Substitutions in a minibinder against a bacterial HU protein

The target is a bacterial HU family DNA-binding protein.

Target sequence: MKKIRKAIRPKNTRTNSYTQSEFVENIRQFCGLSKRSEAKELCEDISAFIKDSLRRGYRIPLLGLGKMYVRKTKARMGRNPATGEPIQIPARKRVRFSPAKALKEAVL

Starting binder sequence: HKYKKALEYIAENMYHDIKQEMEEYGEEENDIDSIFENEFEDFVELVKKFMKKHPDIFGEEGIKYTKEFIKQEKELLEELKEIYKEEFRKKQ

The predicted pose of the binder on its target:
């Protein structure tokens, strides 16, 4: 049985957003999997791998889409008490996605 | 005014964060736009939080000044972004 390359459209035409179920079914068809449960488990395993890798500080290449990484900053104190009010800048962690050039060009 | 110095400090933090993220994660010229956009958004978030926490320092004039300050910083960032792009092109 050949892979199906034509996407099933999202039902919500107001937002054009796939549900998780719709995404998983499209993955099943694109990857040529016979069972929906197999596709769901694959998607969940990929998600778990990416999440765990980001928690460990690893950078994740997303094959032609870009890269993911965690940006960490340290807390910093304000300048000088002569102005009457110190400023605290809190430590922050942010998940970053940097799109690949190929992706940016593909959606022009 | 107290808010002017506070805004300048928050902006200085943004430039420091940009430099640090560029050094650690700026592997390609293509990364520049994403790093600058993300750090600017963080800067705006910090400014808004500071204003909300300190209404006694920010009056109607302080809010107006802050909106213009943010706009000016965005313009300076576009200039700095082009400098980073030129440096990458020289090294390629």
């Amino acid at each position: 049985m050949k892979k199906i390359r034509k996407a099933i459209r999202p039902k919500n035409t107001r937002t054009n957003s796939y549900t998780q179920s719709e995404f998983v079914e499209n993955i099943r068809q694109f990857c040529g999997l016979s069972k929906r449960s197999e596709a769901k488990e694959l998607c969940e395993d990929i998600s778990a791998f990416i999440k765990d890798s980001l928690r460990r500080g690893y950078r994740i290449p997303l094959l032609g889409l870009g890269k993911m990484y965690v940006r960490k900053t340290k807390a910093r104190m304000g300048r000088n008490p002569a102005t009457g009010e110190p400023i605290q800048i809190p430590a922050r962690k942010r998940v970053r996605f940097s799109p690949a050039k190929a992706l940016k060009e593909a959606v022009l | 005014h107290k808010y002017k110095k506070a805004l300048e400090y928050i902006a200085e933090n943004m430039y420091h964060d940009i430099k640090q993220e560029m050094e650690e994660y700026g592997e390609e010229e293509n990364d520049i736009d994403s790093i600058f956009e993300n750090e600017f958004e963080d800067f705006v978030e910090l400014v808004k939080k500071f204003m909300k926490k300190h209404p006694d320092i920010f009056g109607e004039e302080g809010i107006k000044y802050t909106k213009e300050f943010i706009k000016q910083e965005k313009e300076l960032l576009e200039e700095l972004k082009e400098i980073y792009k030129e440096e990458f092109r020289k090294k390629q």

Every structure and outcome described here comes from prediction, and none has been measured.

Round 1 makes H1Q/N13D/H16Y in the starting binder. Asn13 and His16 both hydrogen-bond to the target's Arg76, while His1 has no lasting contact. The combination is predicted to be helpful and becomes the template, the design on which further substitutions are made. Asp13 now forms a salt bridge with Arg76 and Tyr16 lies against it, a plausible match for a side chain that is both charged and flat. The pose also shifts, bringing binder Ala6 and Tyr9 onto target Pro81, so no single substitution can take the credit.

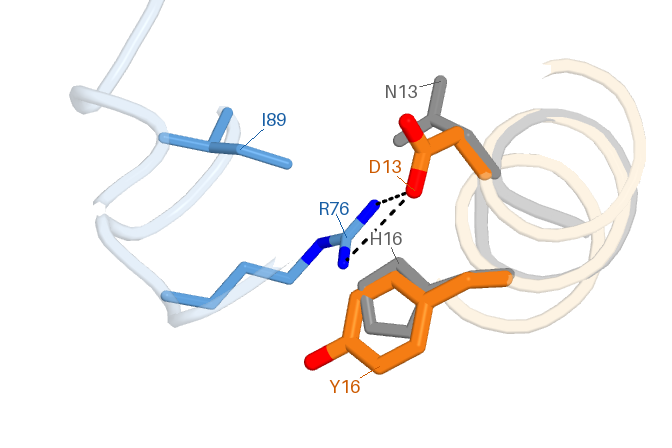
N13D and H16Y near target Arg76 and Ile89, with the old binder laid onto the new pose, old side chains gray, new ones orange and target residues blue. These views use one predicted model apiece and draw its polar contacts as dashes; the text counts only contacts that most of the models share.

Round 2 tries E21D/N38H. Binder Glu21 pairs with target Arg71 and Arg96 and hydrogen-bonds to Tyr69, and binder Asn38 rests against Arg96. This is predicted to be beneficial, and both substitutions are carried forward. The shorter Asp21 gives up Tyr69 but keeps its salt bridges, while His38 adds a hydrogen bond to the backbone of target Phe97. Either that bond or a less flexible acid could explain the gain.

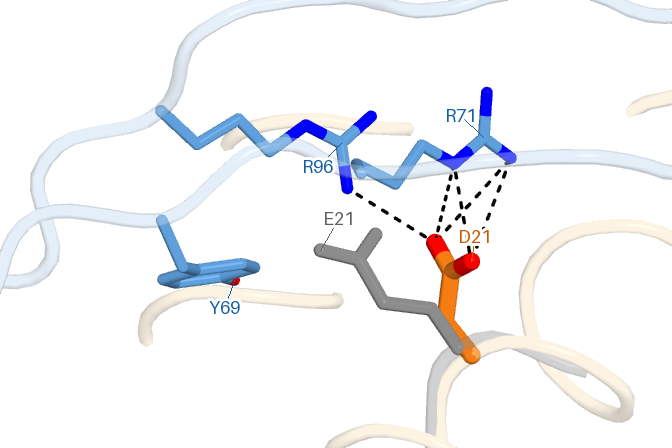
E21D beside target Tyr69, Arg71 and Arg96.

In round 3 the substitutions are Y9F/Y25L/E28Q. Tyr9 sits against target Arg79, Pro81 and Gly84, and Glu28 pairs with target Lys67. Tyr25 nestles among target Arg59, Tyr69 and Arg71 and hydrogen-bonds to the Lys72 backbone. The set is predicted to be very harmful, so the template stands. Phe9 keeps the same neighbors, but Leu25 loses its hold and Gln28 only grazes Lys67. Losing the ring at position 25 is a likely cause, alongside the lost charge pairing.

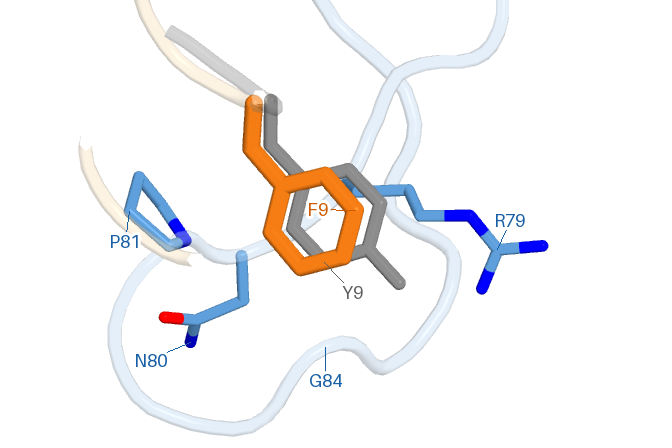
Y9F with target Arg79, Asn80, Pro81 and Gly84.

Round 4 introduces M22V/N30Q/L46K. Of these binder residues only Asn30 engages the target, hydrogen-bonding to its Lys104 and Pro99 backbone. The result is predicted to be helpful and becomes the template. Gln30 merely brushes the target, while binder Asp31 gains a hydrogen bond to target Ser98 and binder Ser34 switches its own from Ser98 to the Phe97 backbone. The second helix may settle differently, but the contacts do not clearly explain the gain.

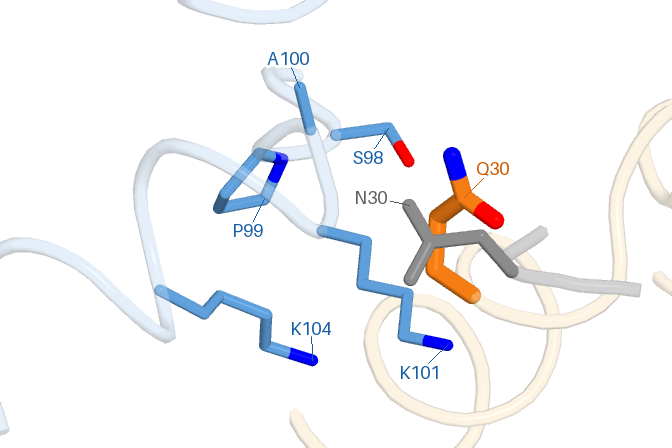
N30Q near target Ser98 through Lys101, and Lys104.

Round 5 tests I57W/Q72K, at binder positions with no persistent target contact. The pair is predicted to be neutral and is not kept. Trp57 reaches target Ala82 and Lys72 stays clear of the interface, so the added contact seems to count for little here.

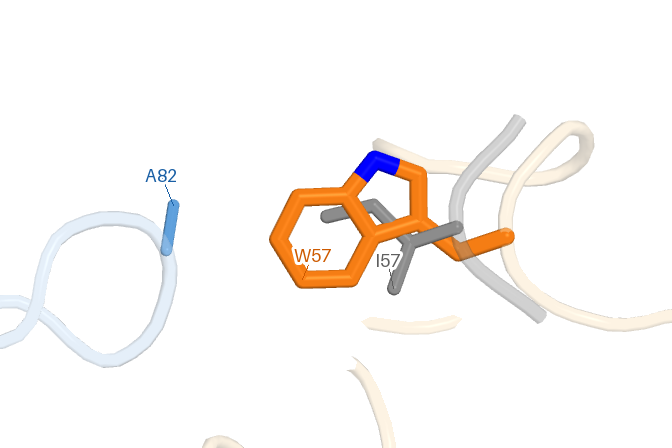
I57W next to target Ala82.

Round 6 brings Q30N/E39N/I57M. Gln30 skims target Ser98 through Lys101, Glu39 pairs with target Arg71 and Arg96, and Ile57 has no regular partner. Together they are predicted to be harmless, and the template is unchanged. Asn30 recovers its earlier hydrogen bonds, Asn39 loses the salt bridges, and Met57 just reaches target Ala82. Gains and losses may cancel, or each may be small.

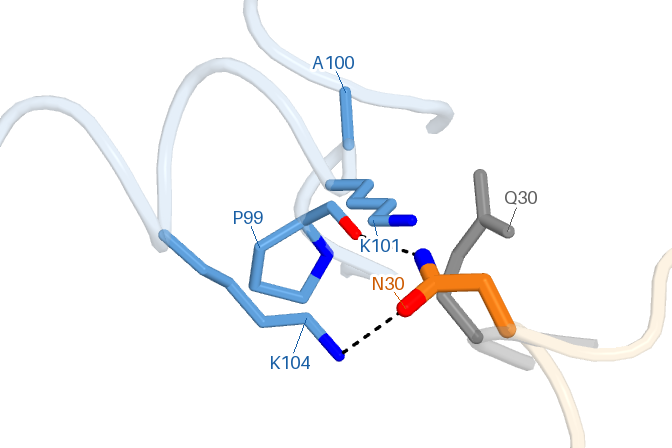
Q30N with target Pro99, Ala100, Lys101 and Lys104.

Round 7 makes A6I/Y16D/D42E. Ala6 touches target Pro81, Tyr16 covers target Arg76, and Asp42 pairs with target Arg94 and Arg96. These substitutions are predicted to be strongly deleterious and are dropped. Ile6 and Glu42 preserve and extend the old contacts, whereas Asp16 lets go of Arg76. That points toward the lost ring, and suggests that an opposite charge is of little use if it cannot reach the arginine.

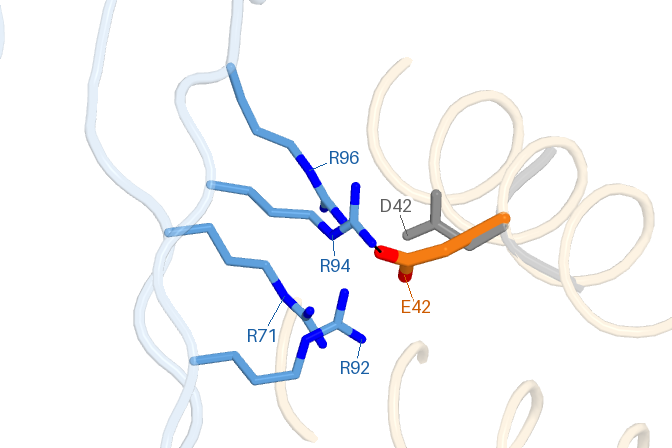
D42E among target Arg71, Arg92, Arg94 and Arg96.

In round 8, D21P/E24G/D33N replaces acids that meet the target: Asp21 pairs with its Arg71 and Arg96, Glu24 pairs with its Arg59, and Asp33 grazes its Lys104. The change is predicted to be very harmful and is discarded. Pro21 and Asn33 make no stable contact, and Gly24 holds Arg59 only through its backbone. Beyond removing salt bridges, proline and glycine probably destabilize the binder's first helix.

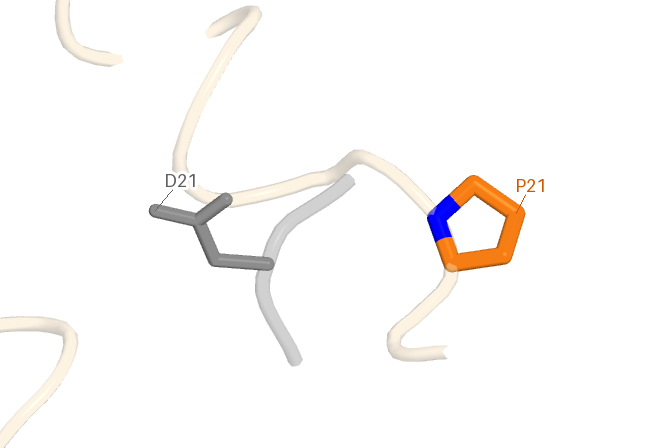
D21P, with the old binder laid onto the new pose and no target residue near enough to draw.

Round 9 tries Y25N/Q30D/H38E. Tyr25 lies among target Arg59, Tyr69 and Arg71, Gln30 skims the surface around target Pro99, and His38 leans on target Arg96. The variant is predicted to be harmful, leaving the template in place. Asn25 still reaches Arg59 and Tyr69 but not target Arg71 or Lys72, Asp30 remains peripheral, and Glu38 pairs with target Arg94 and Arg96. The new charge pairs apparently cannot offset the missing rings and the salt bridges lost by binder Asp17 and Glu24.

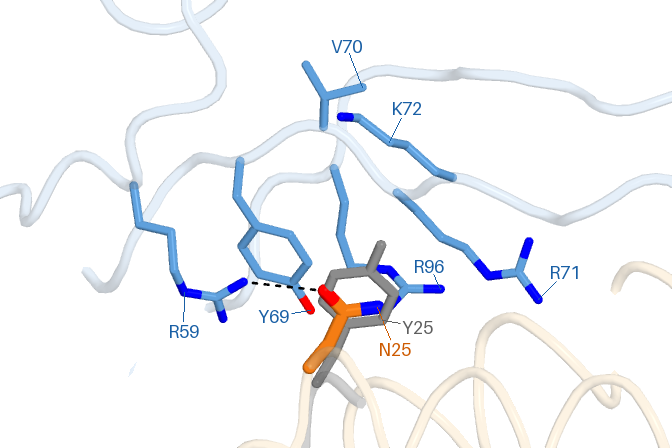
Y25N with target Arg59, Tyr69 through Lys72, and Arg96.

Round 10 combines Y9N/Q30M/H38L. Tyr9 lies along the target loop around Pro81, Gln30 makes only glancing contact, and His38 meets target Arg96. This is predicted to be severely deleterious and is set aside. No reliable pose emerges, so there are no new contacts to interpret. Removing rings from both helices at once may leave too little to position the binder.

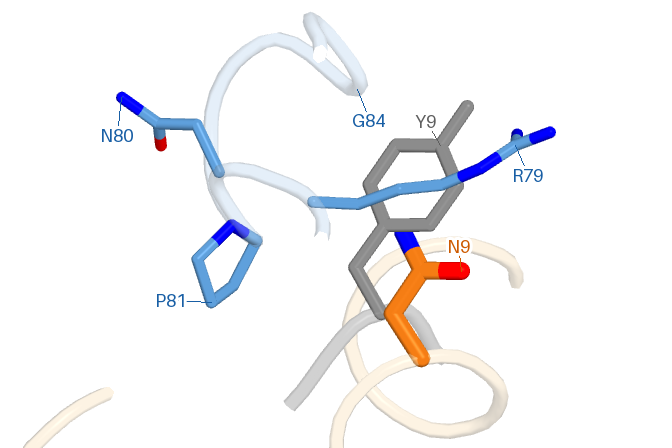
Y9N with target Arg79, Asn80, Pro81 and Gly84.

Round 11 removes hydroxyl groups with Y16F/Y25F. Tyr16 rests on target Arg76, and Tyr25 combines ring packing with a hydrogen bond to the target's Lys72 backbone. The pair is predicted to be very harmful and is not adopted. Both rings keep their neighbors, but the Lys72 bond disappears, as does the salt bridge from binder Glu24 to target Arg59. The Tyr25 hydroxyl therefore looks important, although Y16F may contribute.

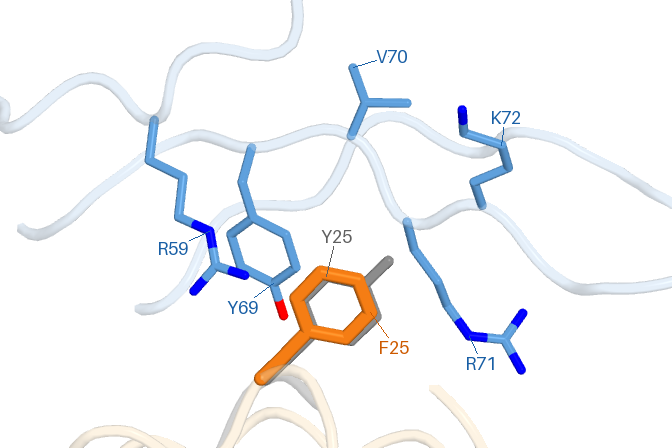
Y25F beside target Arg59 and Tyr69 through Lys72.

Round 12 tests D17G/D31L. Asp17 bridges target Arg71 and Arg76, while Asp31 pairs with target Lys67 and hydrogen-bonds to Ser98. The template stays, as the change is predicted to be strongly deleterious. Gly17 scarcely meets Arg71, and Leu31 settles against target Tyr69. Hydrophobic contact seems a poor exchange for charge pairing on this basic surface, and glycine may also loosen the helix.

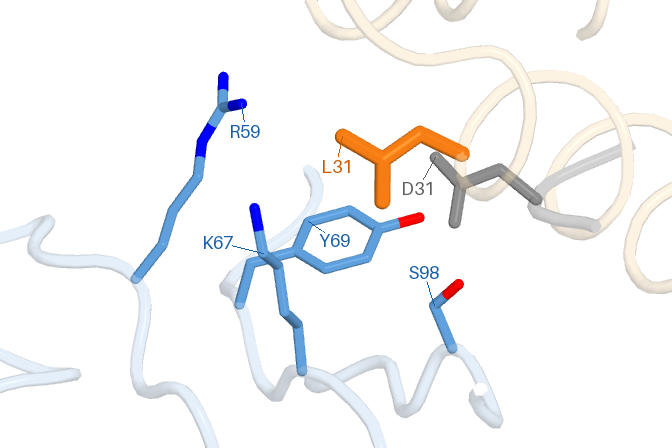
D31L near target Arg59, Lys67, Tyr69 and Ser98.

Round 13 makes I57W/I70L, where neither binder isoleucine consistently touches the target. The pair is predicted to be neutral and is left out. Trp57 again finds target Ala82 and Leu70 finds no partner, consistent with a contact of little weight.

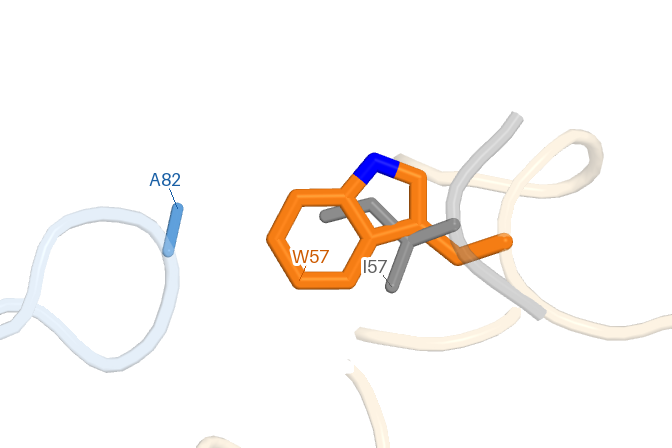
I57W alongside target Ala82.

Round 14 places L76K/K91R in the binder's third helix, at positions that do not engage the target. They are predicted to be harmless, with no gain to carry forward. Neither new side chain joins the interface, which probably explains the indifference.

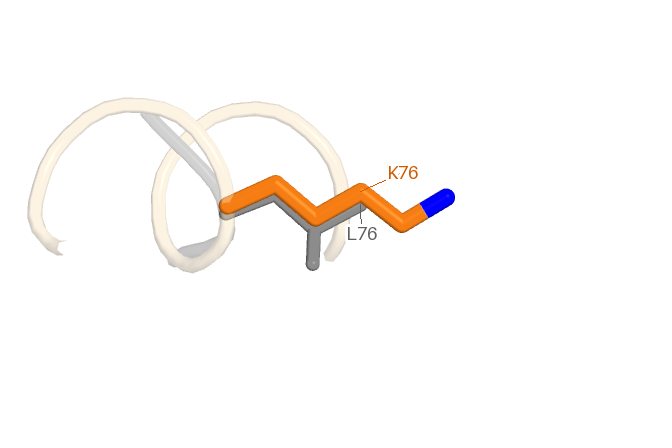
L76K, with no target residue close enough to draw.

In round 15 the set is Y9F/E24R/D42N. Tyr9 contacts the target's Pro81 loop, Glu24 pairs with target Arg59, and Asp42 with target Arg94 and Arg96. It is predicted to be very harmful and is rejected. Phe9 keeps its packing, Arg24 bonds instead to the backbone of target Lys72, and Asn42 disengages. Making the binder less negative opposite these arginines is the likely cost, though Y9F, also present in round 3, cannot be cleared.

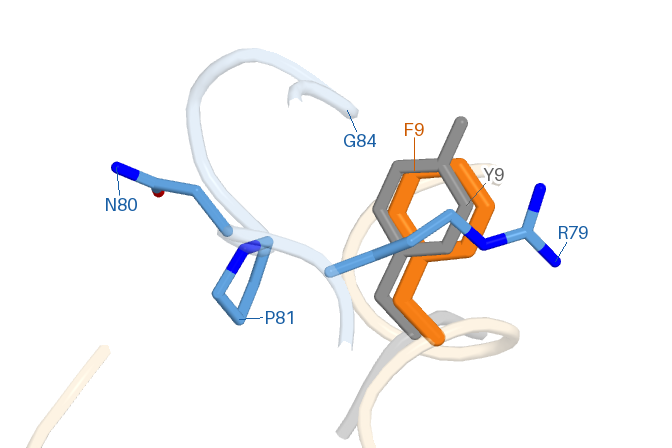
Y9F against target Arg79, Asn80, Pro81 and Gly84.

Round 16 introduces H38Y/I57W/E79K. His38 lies against target Arg96, while binder Ile57 and Glu79 have no lasting contact. The combination is predicted to be beneficial and becomes the template. Tyr38 keeps Arg96 and hydrogen-bonds to the target's Phe97 backbone, Trp57 meets target Ala82, and Lys79 stays off the interface. Binder Asp42 loses its pairing with Arg96. Because I57W appeared in neutral rounds, Tyr38 is the more plausible contributor, but it is not tested alone.

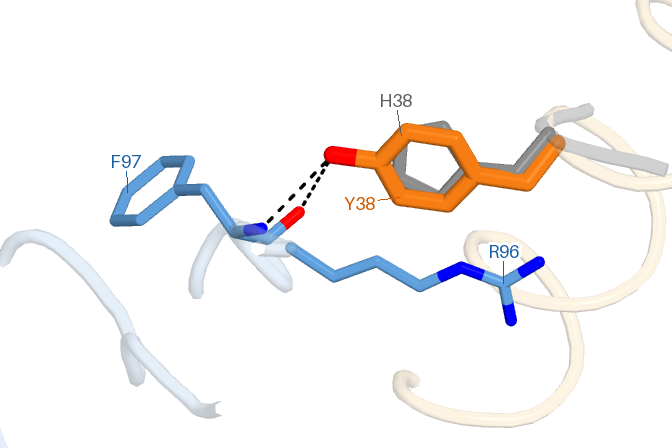
H38Y beside target Arg96 and Phe97.

Round 17 tries E12K/D13G. Glu12 lightly touches target Arg79, and Asp13 pairs with target Arg76. This is predicted to be deleterious, and the template holds. Lys12 has no partner, Gly13 only brushes Arg76, and binder Asp17 loses its salt bridge to target Arg71. Reduced negative charge and a more flexible helix could both be responsible.

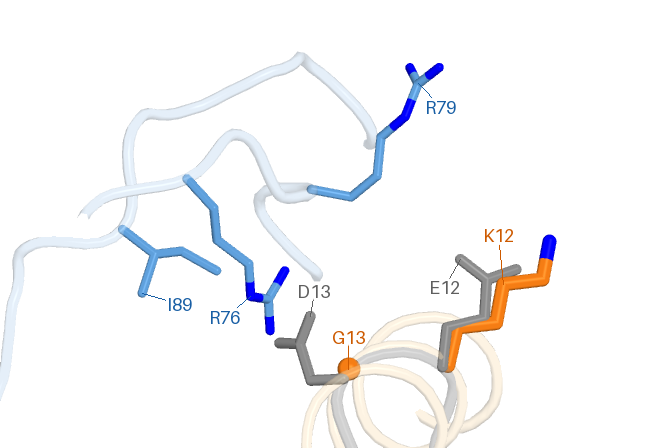
D13G and E12K near target Arg76, Arg79 and Ile89.

Round 18 makes Y25R/E37S/Y38P. Tyr25 occupies its site by target Arg59, Tyr69 and Arg71, Glu37 grazes target Lys104, and Tyr38 holds target Arg96 and Phe97. The set is predicted to be severely harmful and is not kept. Arg25 and Ser37 make no sustained contact, and Pro38 touches Arg96 without the backbone bond. Arg25 is probably repelled by the target's arginines, and proline may distort the second helix.

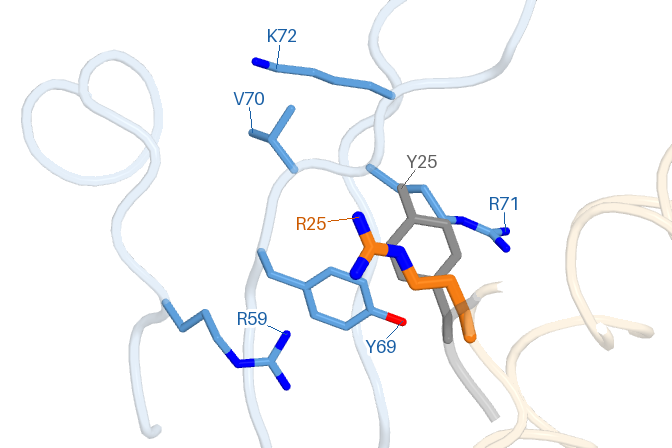
Y25R with target Arg59 and Tyr69 through Lys72.

The best design is the template from round 16, predicted to be far better than the start. It carries H1Q/N13D/H16Y/E21D/M22V/N30Q/N38Y/L46K/I57W/E79K, accumulated in rounds 1, 2, 4 and 16.

Final binder sequence: QKYKKALEYIAEDMYYDIKQDVEEYGEEEQDIDSIFEYEFEDFVEKVKKFMKKHPDWFGEEGIKYTKEFIKQEKELLEKLKEIYKEEFRKKQ

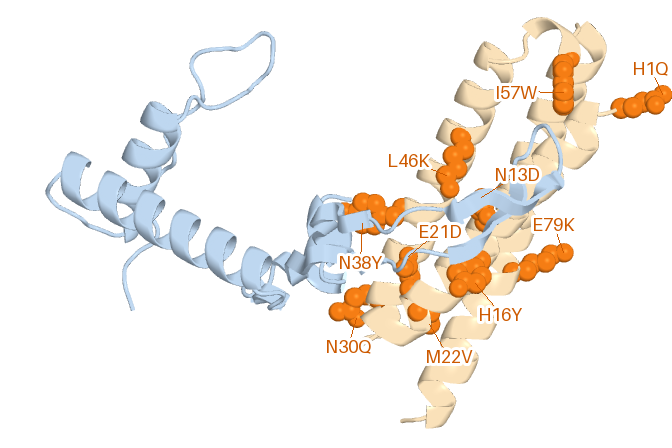
The final complex, with the target pale blue, the binder pale orange and side chains that differ from the start as orange spheres.

The predictions favor a binder that meets this target's basic strands with well-placed acids. Binder Asp13 and Asp17 serve target Arg76; binder Asp17, Asp21 and Glu39 cover target Arg71 and Arg96 between them; and binder Glu24, Glu27 and Asp31 cover target Arg59 and Lys67. Their weights may differ, since Glu39 is replaced in a neutral round.

The predictions also favor aromatic side chains among those acids: binder Tyr9 on the target's Pro81 loop, Tyr16 on its Arg76, Tyr25 among its Arg59, Tyr69 and Arg71, and Tyr38 on its Arg96. Tyrosine seems especially suited to positions 25 and 38, where it both packs and hydrogen-bonds to the target backbone. Binder positions 30 and 57 and the tested sites in the third helix appear more tolerant.

What the predictions disfavor is replacing Tyr25, shrinking the interface rings, trading central acids for neutral or basic residues, and putting glycine or proline into the contacting helices. Because every round changes several residues, each of these preferences is an inference from combinations.